# Tuning a minibinder against a Pseudomonas DUF2513 protein

The target is a DUF2513 domain-containing protein from Pseudomonas, possibly represented here by a single domain.

Target sequence: MKRNMELIRALLTTVEALPDLDATLRPDQLEGYAPEAVTYHMLLLQQAGYLEVTVTEYVGEGLDCIARRLTWDGQAYLATLREPDEQA

Its binding site spans the N-terminus (Met1, Lys2, Arg3), a helix face (Glu36, Ala37, Thr39, Tyr40, Leu43, Leu44, Gln47) and strands carrying Val55, Glu57, Glu61 and Leu63. The binder is a helical miniprotein of 65 residues.

Starting sequence: NSREERMPMLNFAKQYGDSKSPQTIQMLIALLKYDLEDNDELDDEDKQEIRDEIEKLEKRLKELQ

Computed backbone of the complex, before any changes:
């Protein structure tokens, strides 16, 4: 399966809508997608500079990846995904 | 594009590949497998490098269990 653009848009939209600076999104909180796929895309977006993600290693739990906020570049990127039809 | 820019999951897996947590190693393997299936920028040499890393991590996982 190719990188899931619908997942990316949903993930970035959900993080953008977080109610305050301390709110976070865990992979199992994105409805409709497997947590493993969400984690993969969080890490892709972090490395692309679009998403701030906290990665913490826990003994017995593995790596915990939590999305915190969009970067400025991430907000611009989301705008390009969201409404290409309305820009025309 | 550098290989590092094309293979973000390989870079991530190498960062955590020395972990003593079997759960971390299992997660790294899963991430690399996703990248093999979903990353359109990989050439055949890139894919083989990812498969080699998966094999290394699978051996490490057996050592930890």

Each mutant is made from the running best and compared with it. All structures and binding effects here, however plausible, are computed predictions rather than measurements.

## 1. Phe12Ala/Tyr34Leu/Asp38Glu

Is Phe12Ala/Tyr34Leu/Asp38Glu good or bad for binding?

Prediction: Bad.

Binder Phe12 rests against target Leu43, Val55 and Leu63, and alanine keeps none of these contacts. Binder Leu34 retains target Tyr40 but loses Glu36 and Ala37, while position 38 gives up its hydrogen bonds to the target's N-terminal backbone. Lost aromatic packing is a plausible cause, though the three effects cannot be separated.

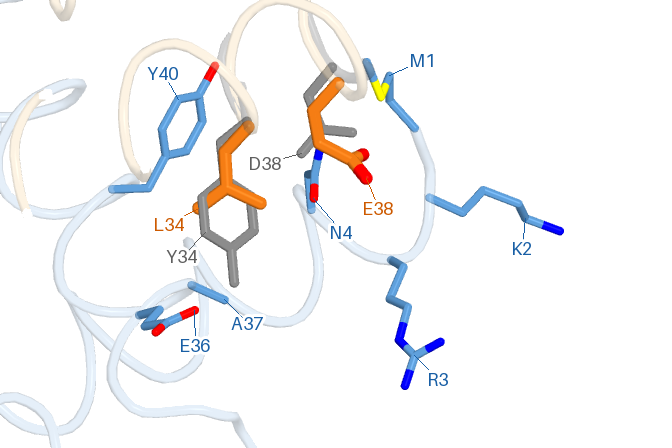
Asp38Glu and Tyr34Leu near target Met1, Lys2 and Tyr40, with old side chains gray, new ones orange and target residues blue. The close-ups each come from a single predicted structure, whose polar contacts are dashed; the discussion ignores those that don't recur across predictions.

## 2. Lys33Glu

Does Lys33Glu loosen the binder's hold?

Prediction: No, the hold is about the same.

Neither side chain at this position in the binder's third helix makes lasting contact with the target, which may be why reversing the charge is tolerated. The substitution is not kept.

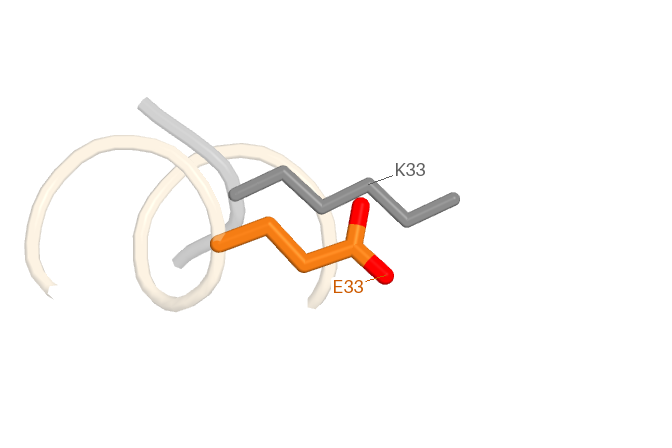
Lys33Glu, with no target residue close enough to draw.

## 3. Arg6Glu/Met9Gln/Leu31Phe

Is Arg6Glu/Met9Gln/Leu31Phe an upgrade?

Prediction: No, a downgrade.

Met9, in the binder's second helix, covers target Tyr40, Leu43 and Leu44, whereas polar glutamine keeps only Tyr40. Position 6 loses a glancing contact with target Arg3. Binder Phe31 adds contacts with target Glu36 and Thr39, and hydrogen bonds appear elsewhere, but the lost hydrophobic packing may outweigh them.

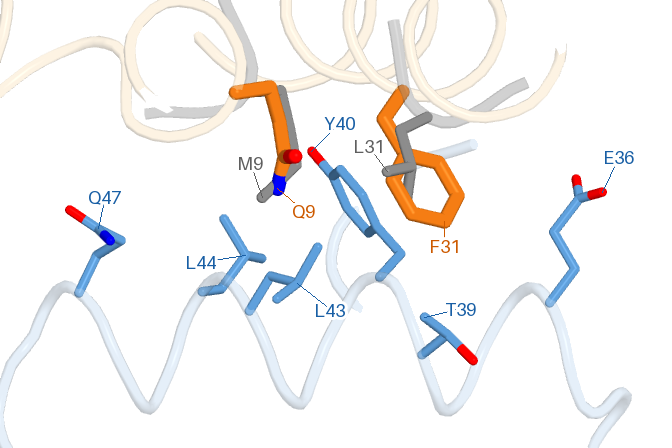
Leu31Phe and Met9Gln beside target Thr39, Tyr40, Leu43 and Leu44.

## 4. Met9Pro

Good or bad for binding: Met9Pro?

Prediction: Very bad.

Like glutamine, proline keeps target Tyr40 and loses Leu43 and Leu44. It also lacks the backbone NH used in helical hydrogen bonding, so it may disturb the binder's second helix as well.

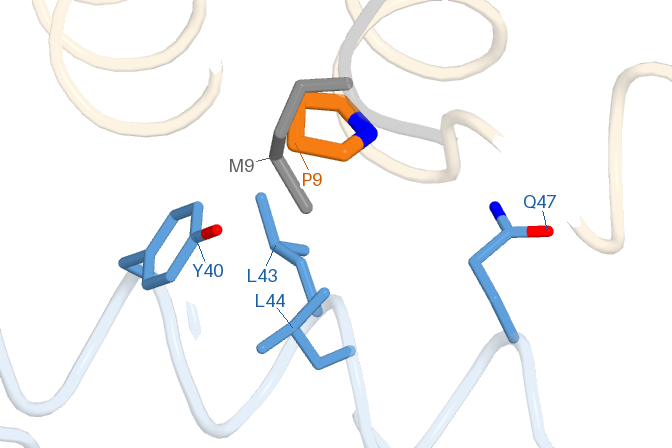
Met9Pro beside target Tyr40, Leu43 and Leu44.

## 5. Glu5Ile

Does Glu5Ile weaken the grip on the target?

Prediction: Yes, the grip weakens.

This position in the binder's first helix has no stable target contact before or after, so the contacts do not explain the result.

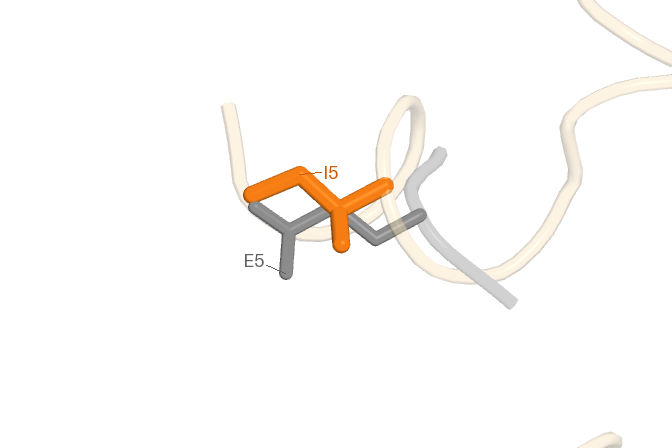
Glu5Ile, with no target residue near enough to show.

## 6. Ser21Tyr/Thr24Ile/Asn39Gln

Is Ser21Tyr/Thr24Ile/Asn39Gln a step up?

Prediction: No, a large step down.

Thr24, in the binder's third helix, hydrogen-bonds to target Glu57. Isoleucine still packs there but has no hydroxyl to offer. In the binder's loops, Tyr21 settles against target Glu57 and Val59, and Gln39 only grazes target Arg3. Binder Gln23 also loses target Gly60 and Glu61. Crowding a carboxylate while removing its partner may contribute.

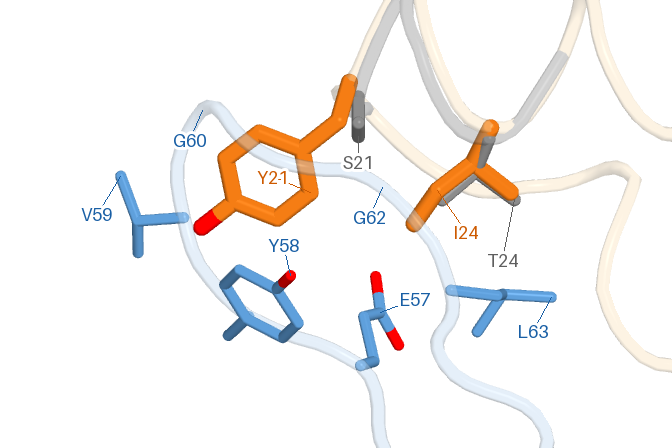
Thr24Ile and Ser21Tyr near target Glu57, Val59 and Leu63.

## 7. Asp38Glu

Is Asp38Glu alone good or bad for binding?

Prediction: Good. It becomes the running best.

Asp38, in the binder's third helix, hydrogen-bonds to the backbone of target Met1 and Lys2. Glu38 instead uses its own backbone to bond with target Arg3. That exchange does not clearly explain the gain, but the result suggests that mutant 1 suffered from its other substitutions.

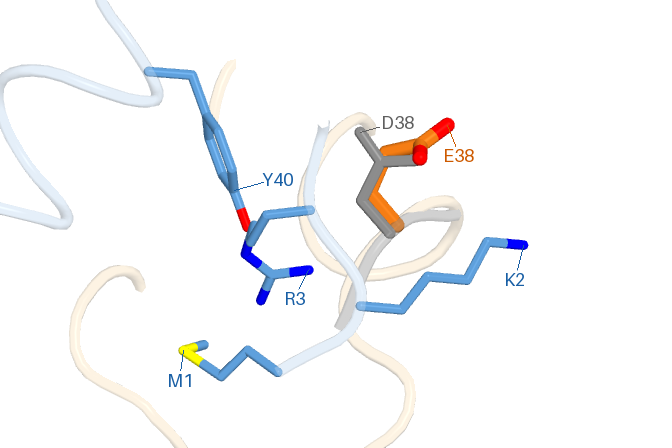
Asp38Glu beside target Met1, Lys2, Arg3 and Tyr40.

## 8. Ser19Leu/Gln23Glu/Asp35Met

Does Ser19Leu/Gln23Glu/Asp35Met reduce the binder's hold?

Prediction: Yes, greatly.

The mutant cannot be placed reliably on the target, so only the old contacts offer clues. Binder Ser19 hydrogen-bonds to target Glu57, and binder Asp35 bonds with target Arg3 and Tyr40. Hydrophobic replacements cannot do the same, and a negative charge at position 23 might repel target Glu61.

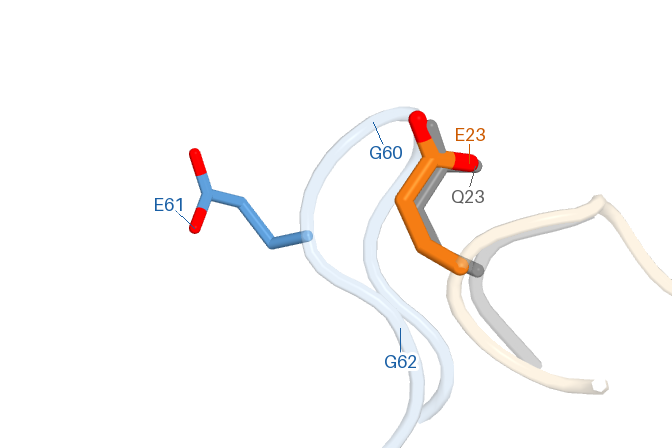
Gln23Glu near target Gly60, Glu61 and Gly62.

## 9. Met9Asp/Glu38Ile/Glu41Met

Is Met9Asp/Glu38Ile/Glu41Met an upgrade?

Prediction: No, a severe downgrade.

Again, no trustworthy bound arrangement emerges. Aspartate at position 9 would bring a charge against target Leu43 and Leu44, which is probably costly. The replacements of binder Glu38, which bonds to target Arg3, and Glu41, a loop residue without a steady partner, may also matter.

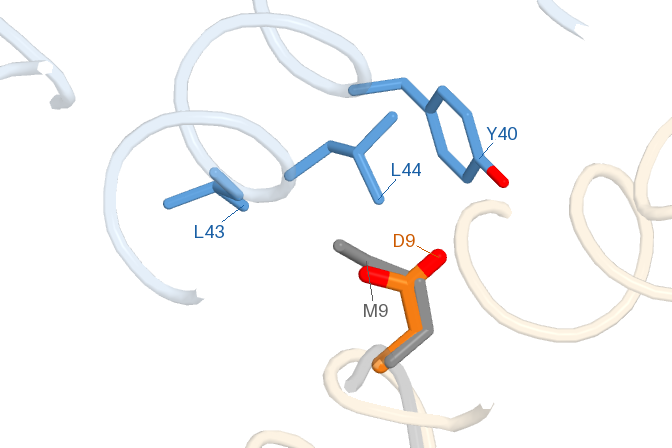
Met9Asp laid onto the earlier design's pose, beside target Tyr40, Leu43 and Leu44.

## 10. Asp35Glu

Good or bad for binding: Asp35Glu?

Prediction: Bad.

Asp35, in the binder's third helix, forms a salt bridge with target Arg3 and a hydrogen bond with target Tyr40. Glutamate keeps the hydrogen bond but loses the bridge, and binder Asn39 leaves Arg3 too. With the charge unchanged, the extra length seems a poor fit in this setting.

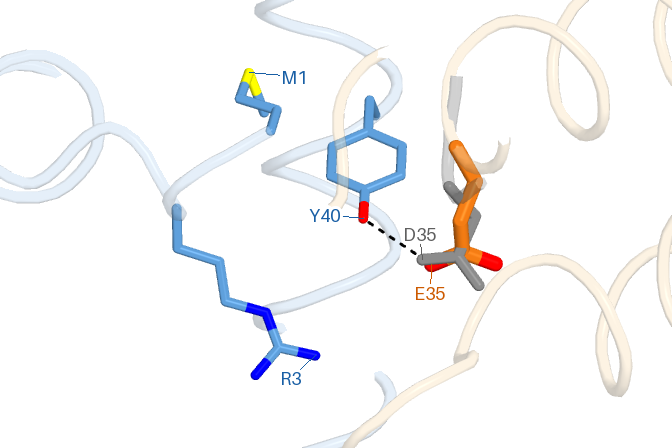
Asp35Glu beside target Met1, Arg3 and Tyr40.

## 11. Ser19Gly

Does Ser19Gly loosen the hold on the target?

Prediction: Yes, by a lot.

Glycine removes the hydrogen bond from this binder loop position to target Glu57. Binder Lys20 and Ser21 take up bonds to Glu57, yet fail to compensate. Serine may both anchor the loop and keep it less flexible than glycine does.

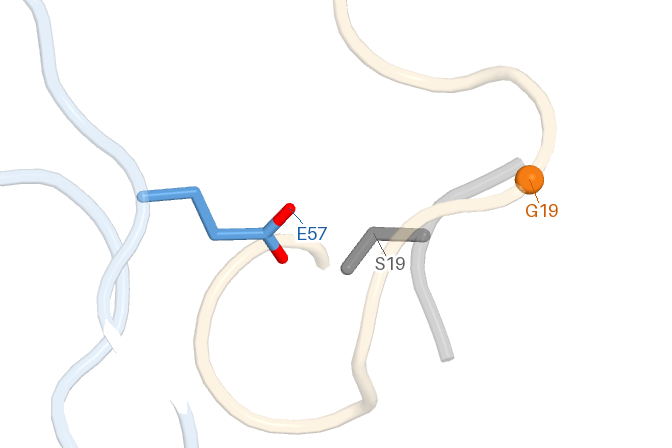
Ser19Gly beside target Glu57.

## 12. Tyr34Phe

Is Tyr34Phe an improvement?

Prediction: No, a step back.

Both rings lie against target Ala37 and Tyr40 from the binder's third helix. The tyrosine hydroxyl appears to matter, though the contacts do not show why.

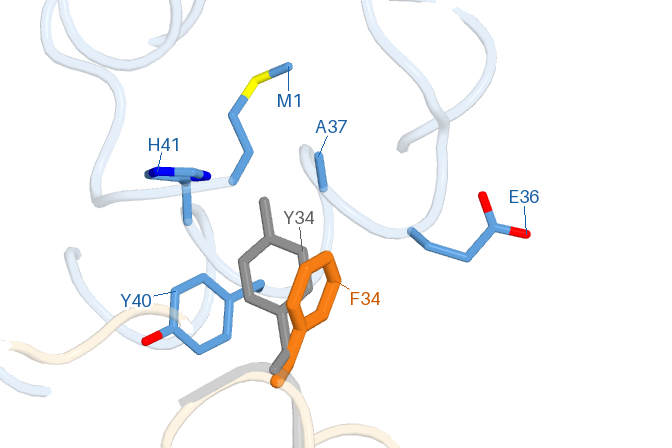
Tyr34Phe near target Glu36, Ala37 and Tyr40.

## 13. Gln23Arg/Asp35Glu/Glu38Asp

Is Gln23Arg/Asp35Glu/Glu38Asp good or bad for binding?

Prediction: Good. All three substitutions enter the running best.

Binder Arg23 forms a salt bridge with target Glu61. Binder Glu35 now only brushes target Tyr40, but the restored Asp38 takes over, forming a salt bridge with target Arg3 and hydrogen bonds to Tyr40 and the Arg3 backbone. Binder Thr24 and Glu37 gain bonds to the target backbone at Leu63 and Met1, respectively.

Asp35Glu was unfavorable alone, so positions 35 and 38 may work as a pair, although Arg23 could also account for the gain.

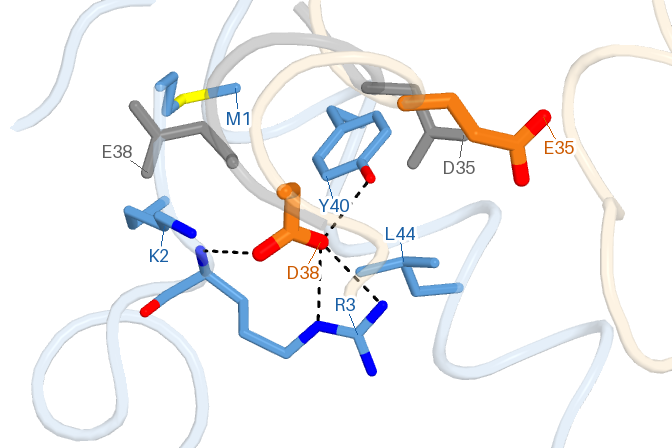
Glu38Asp and Asp35Glu beside target Lys2, Arg3 and Tyr40.

## 14. Glu5Gln/Leu28Asn/Asp38Glu

Does Glu5Gln/Leu28Asn/Asp38Glu weaken the binder's grip?

Prediction: Yes, sharply.

Binder Glu38 trades aspartate's network with target Arg3 and Tyr40 for a backbone-to-backbone bond with Lys2. Positions 5 and 28 hardly meet the target, though a polar Asn28 might unsettle the binder's fold. The blame cannot be assigned, but Asp38Glu helped when binder Asp35 was there to pair with target Arg3, and that support is now gone.

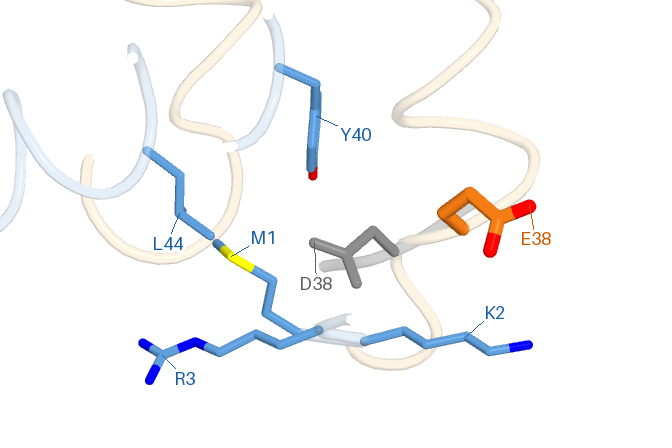
Asp38Glu near target Lys2, Arg3 and Tyr40.

## 15. Asp38Asn

Is Asp38Asn an upgrade?

Prediction: No, a major downgrade.

Asparagine is about the same size but neutral. It loses the bonds to target Arg3 and Tyr40 and sits against Met1 and Lys2 instead. Farther away, binder Arg23 loses its salt bridge. This single substitution suggests that the charge at position 38 is important in the current design.

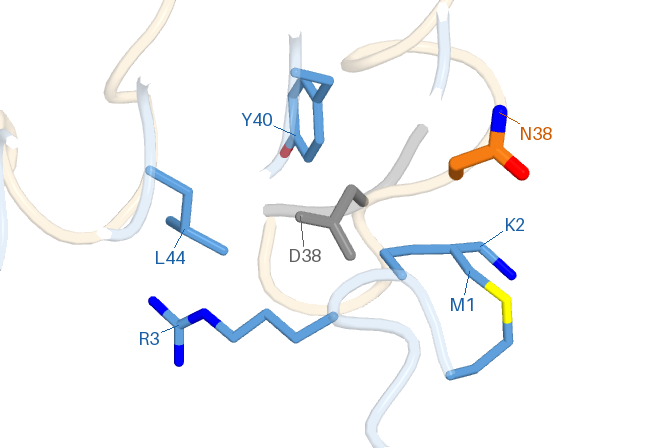
Asp38Asn beside target Met1, Lys2, Arg3 and Tyr40.

## 16. Glu4Arg/Gln15Lys/Met27Leu

Good or bad for binding: Glu4Arg/Gln15Lys/Met27Leu?

Prediction: Good. This is the new running best.

In the binder's third helix, Met27 contacts only target Leu63, while branched Leu27 also meets Glu36 and Thr39. Binder Ala30, Leu31 and Tyr34 gain contacts along the same target helix, although binder Arg23 loses target Glu61. Binder Arg4 and Lys15 have no steady partners, so closer packing is a likely explanation, but no mutant isolates it.

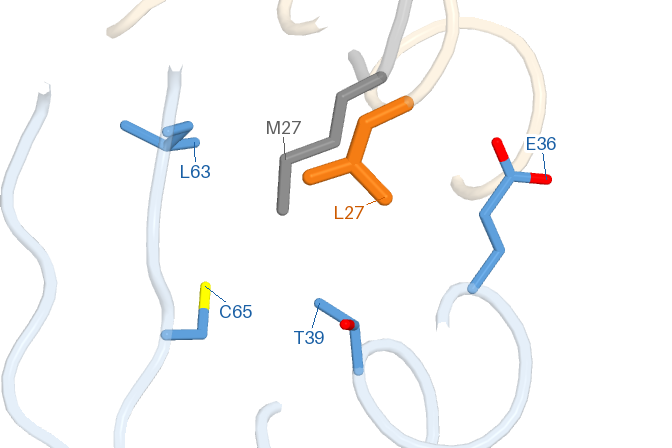
Met27Leu among target Glu36, Thr39, Leu63 and Cys65.

## 17. Tyr16Glu

Does Tyr16Glu reduce the hold on the target?

Prediction: Yes, the hold is reduced.

Tyr16, in the binder's second helix, covers target Val55 and Leu63. Glutamate loses Val55 and brings a negative charge close to target Glu57. Both poorer packing and repulsion probably contribute.

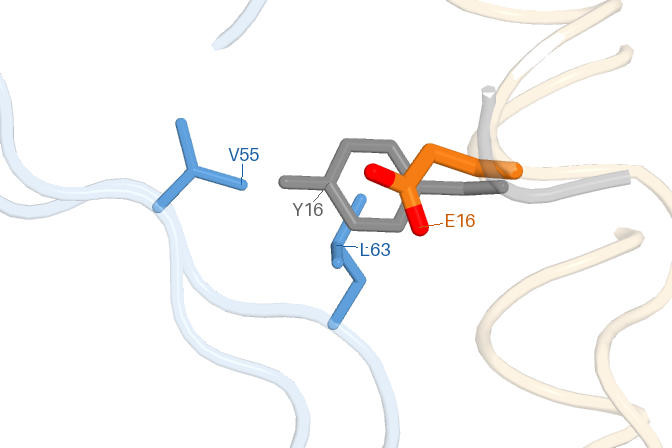
Tyr16Glu beside target Val55 and Leu63.

## What this target wants

The overall best is mutant 16, with a confidently modelled interface and a large predicted improvement over the start. It carries Glu4Arg/Gln15Lys/Gln23Arg/Met27Leu/Asp35Glu, with position 38 back at its original aspartate.

Final sequence: NSRRERMPMLNFAKKYGDSKSPRTIQLLIALLKYELEDNDELDDEDKQEIRDEIEKLEKRLKELQ

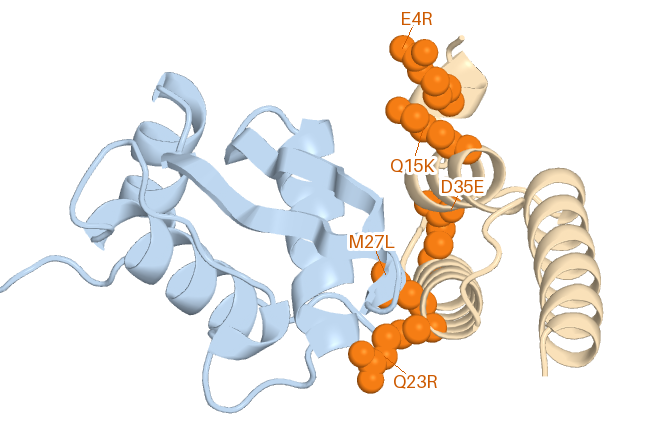
The final complex, with the target pale blue, the binder pale orange and side chains that differ from the start as orange spheres.

The predictions favor a hydrophobic center. Binder Met9 covers target Tyr40, Leu43 and Leu44, and the binder's aromatic Phe12 and Tyr16 cover target Val55 and Leu63. Leucines at binder positions 27 and 31 line the target helix, together with position 34, where tyrosine is preferred to phenylalanine.

Around that center, they favor well-placed polar groups: binder Ser19 for target Glu57, binder Thr24 for the backbone of target Leu63, and a carboxylate for target Arg3 and Tyr40. Aspartate supplies that carboxylate from binder position 35 at first and from 38 in the final design, so these positions are best chosen together.

The predictions argue against proline, and probably polar residues, at binder position 9, glycine at 19, an acid at 16, and neutralizing Asp38 once it pairs with target Arg3.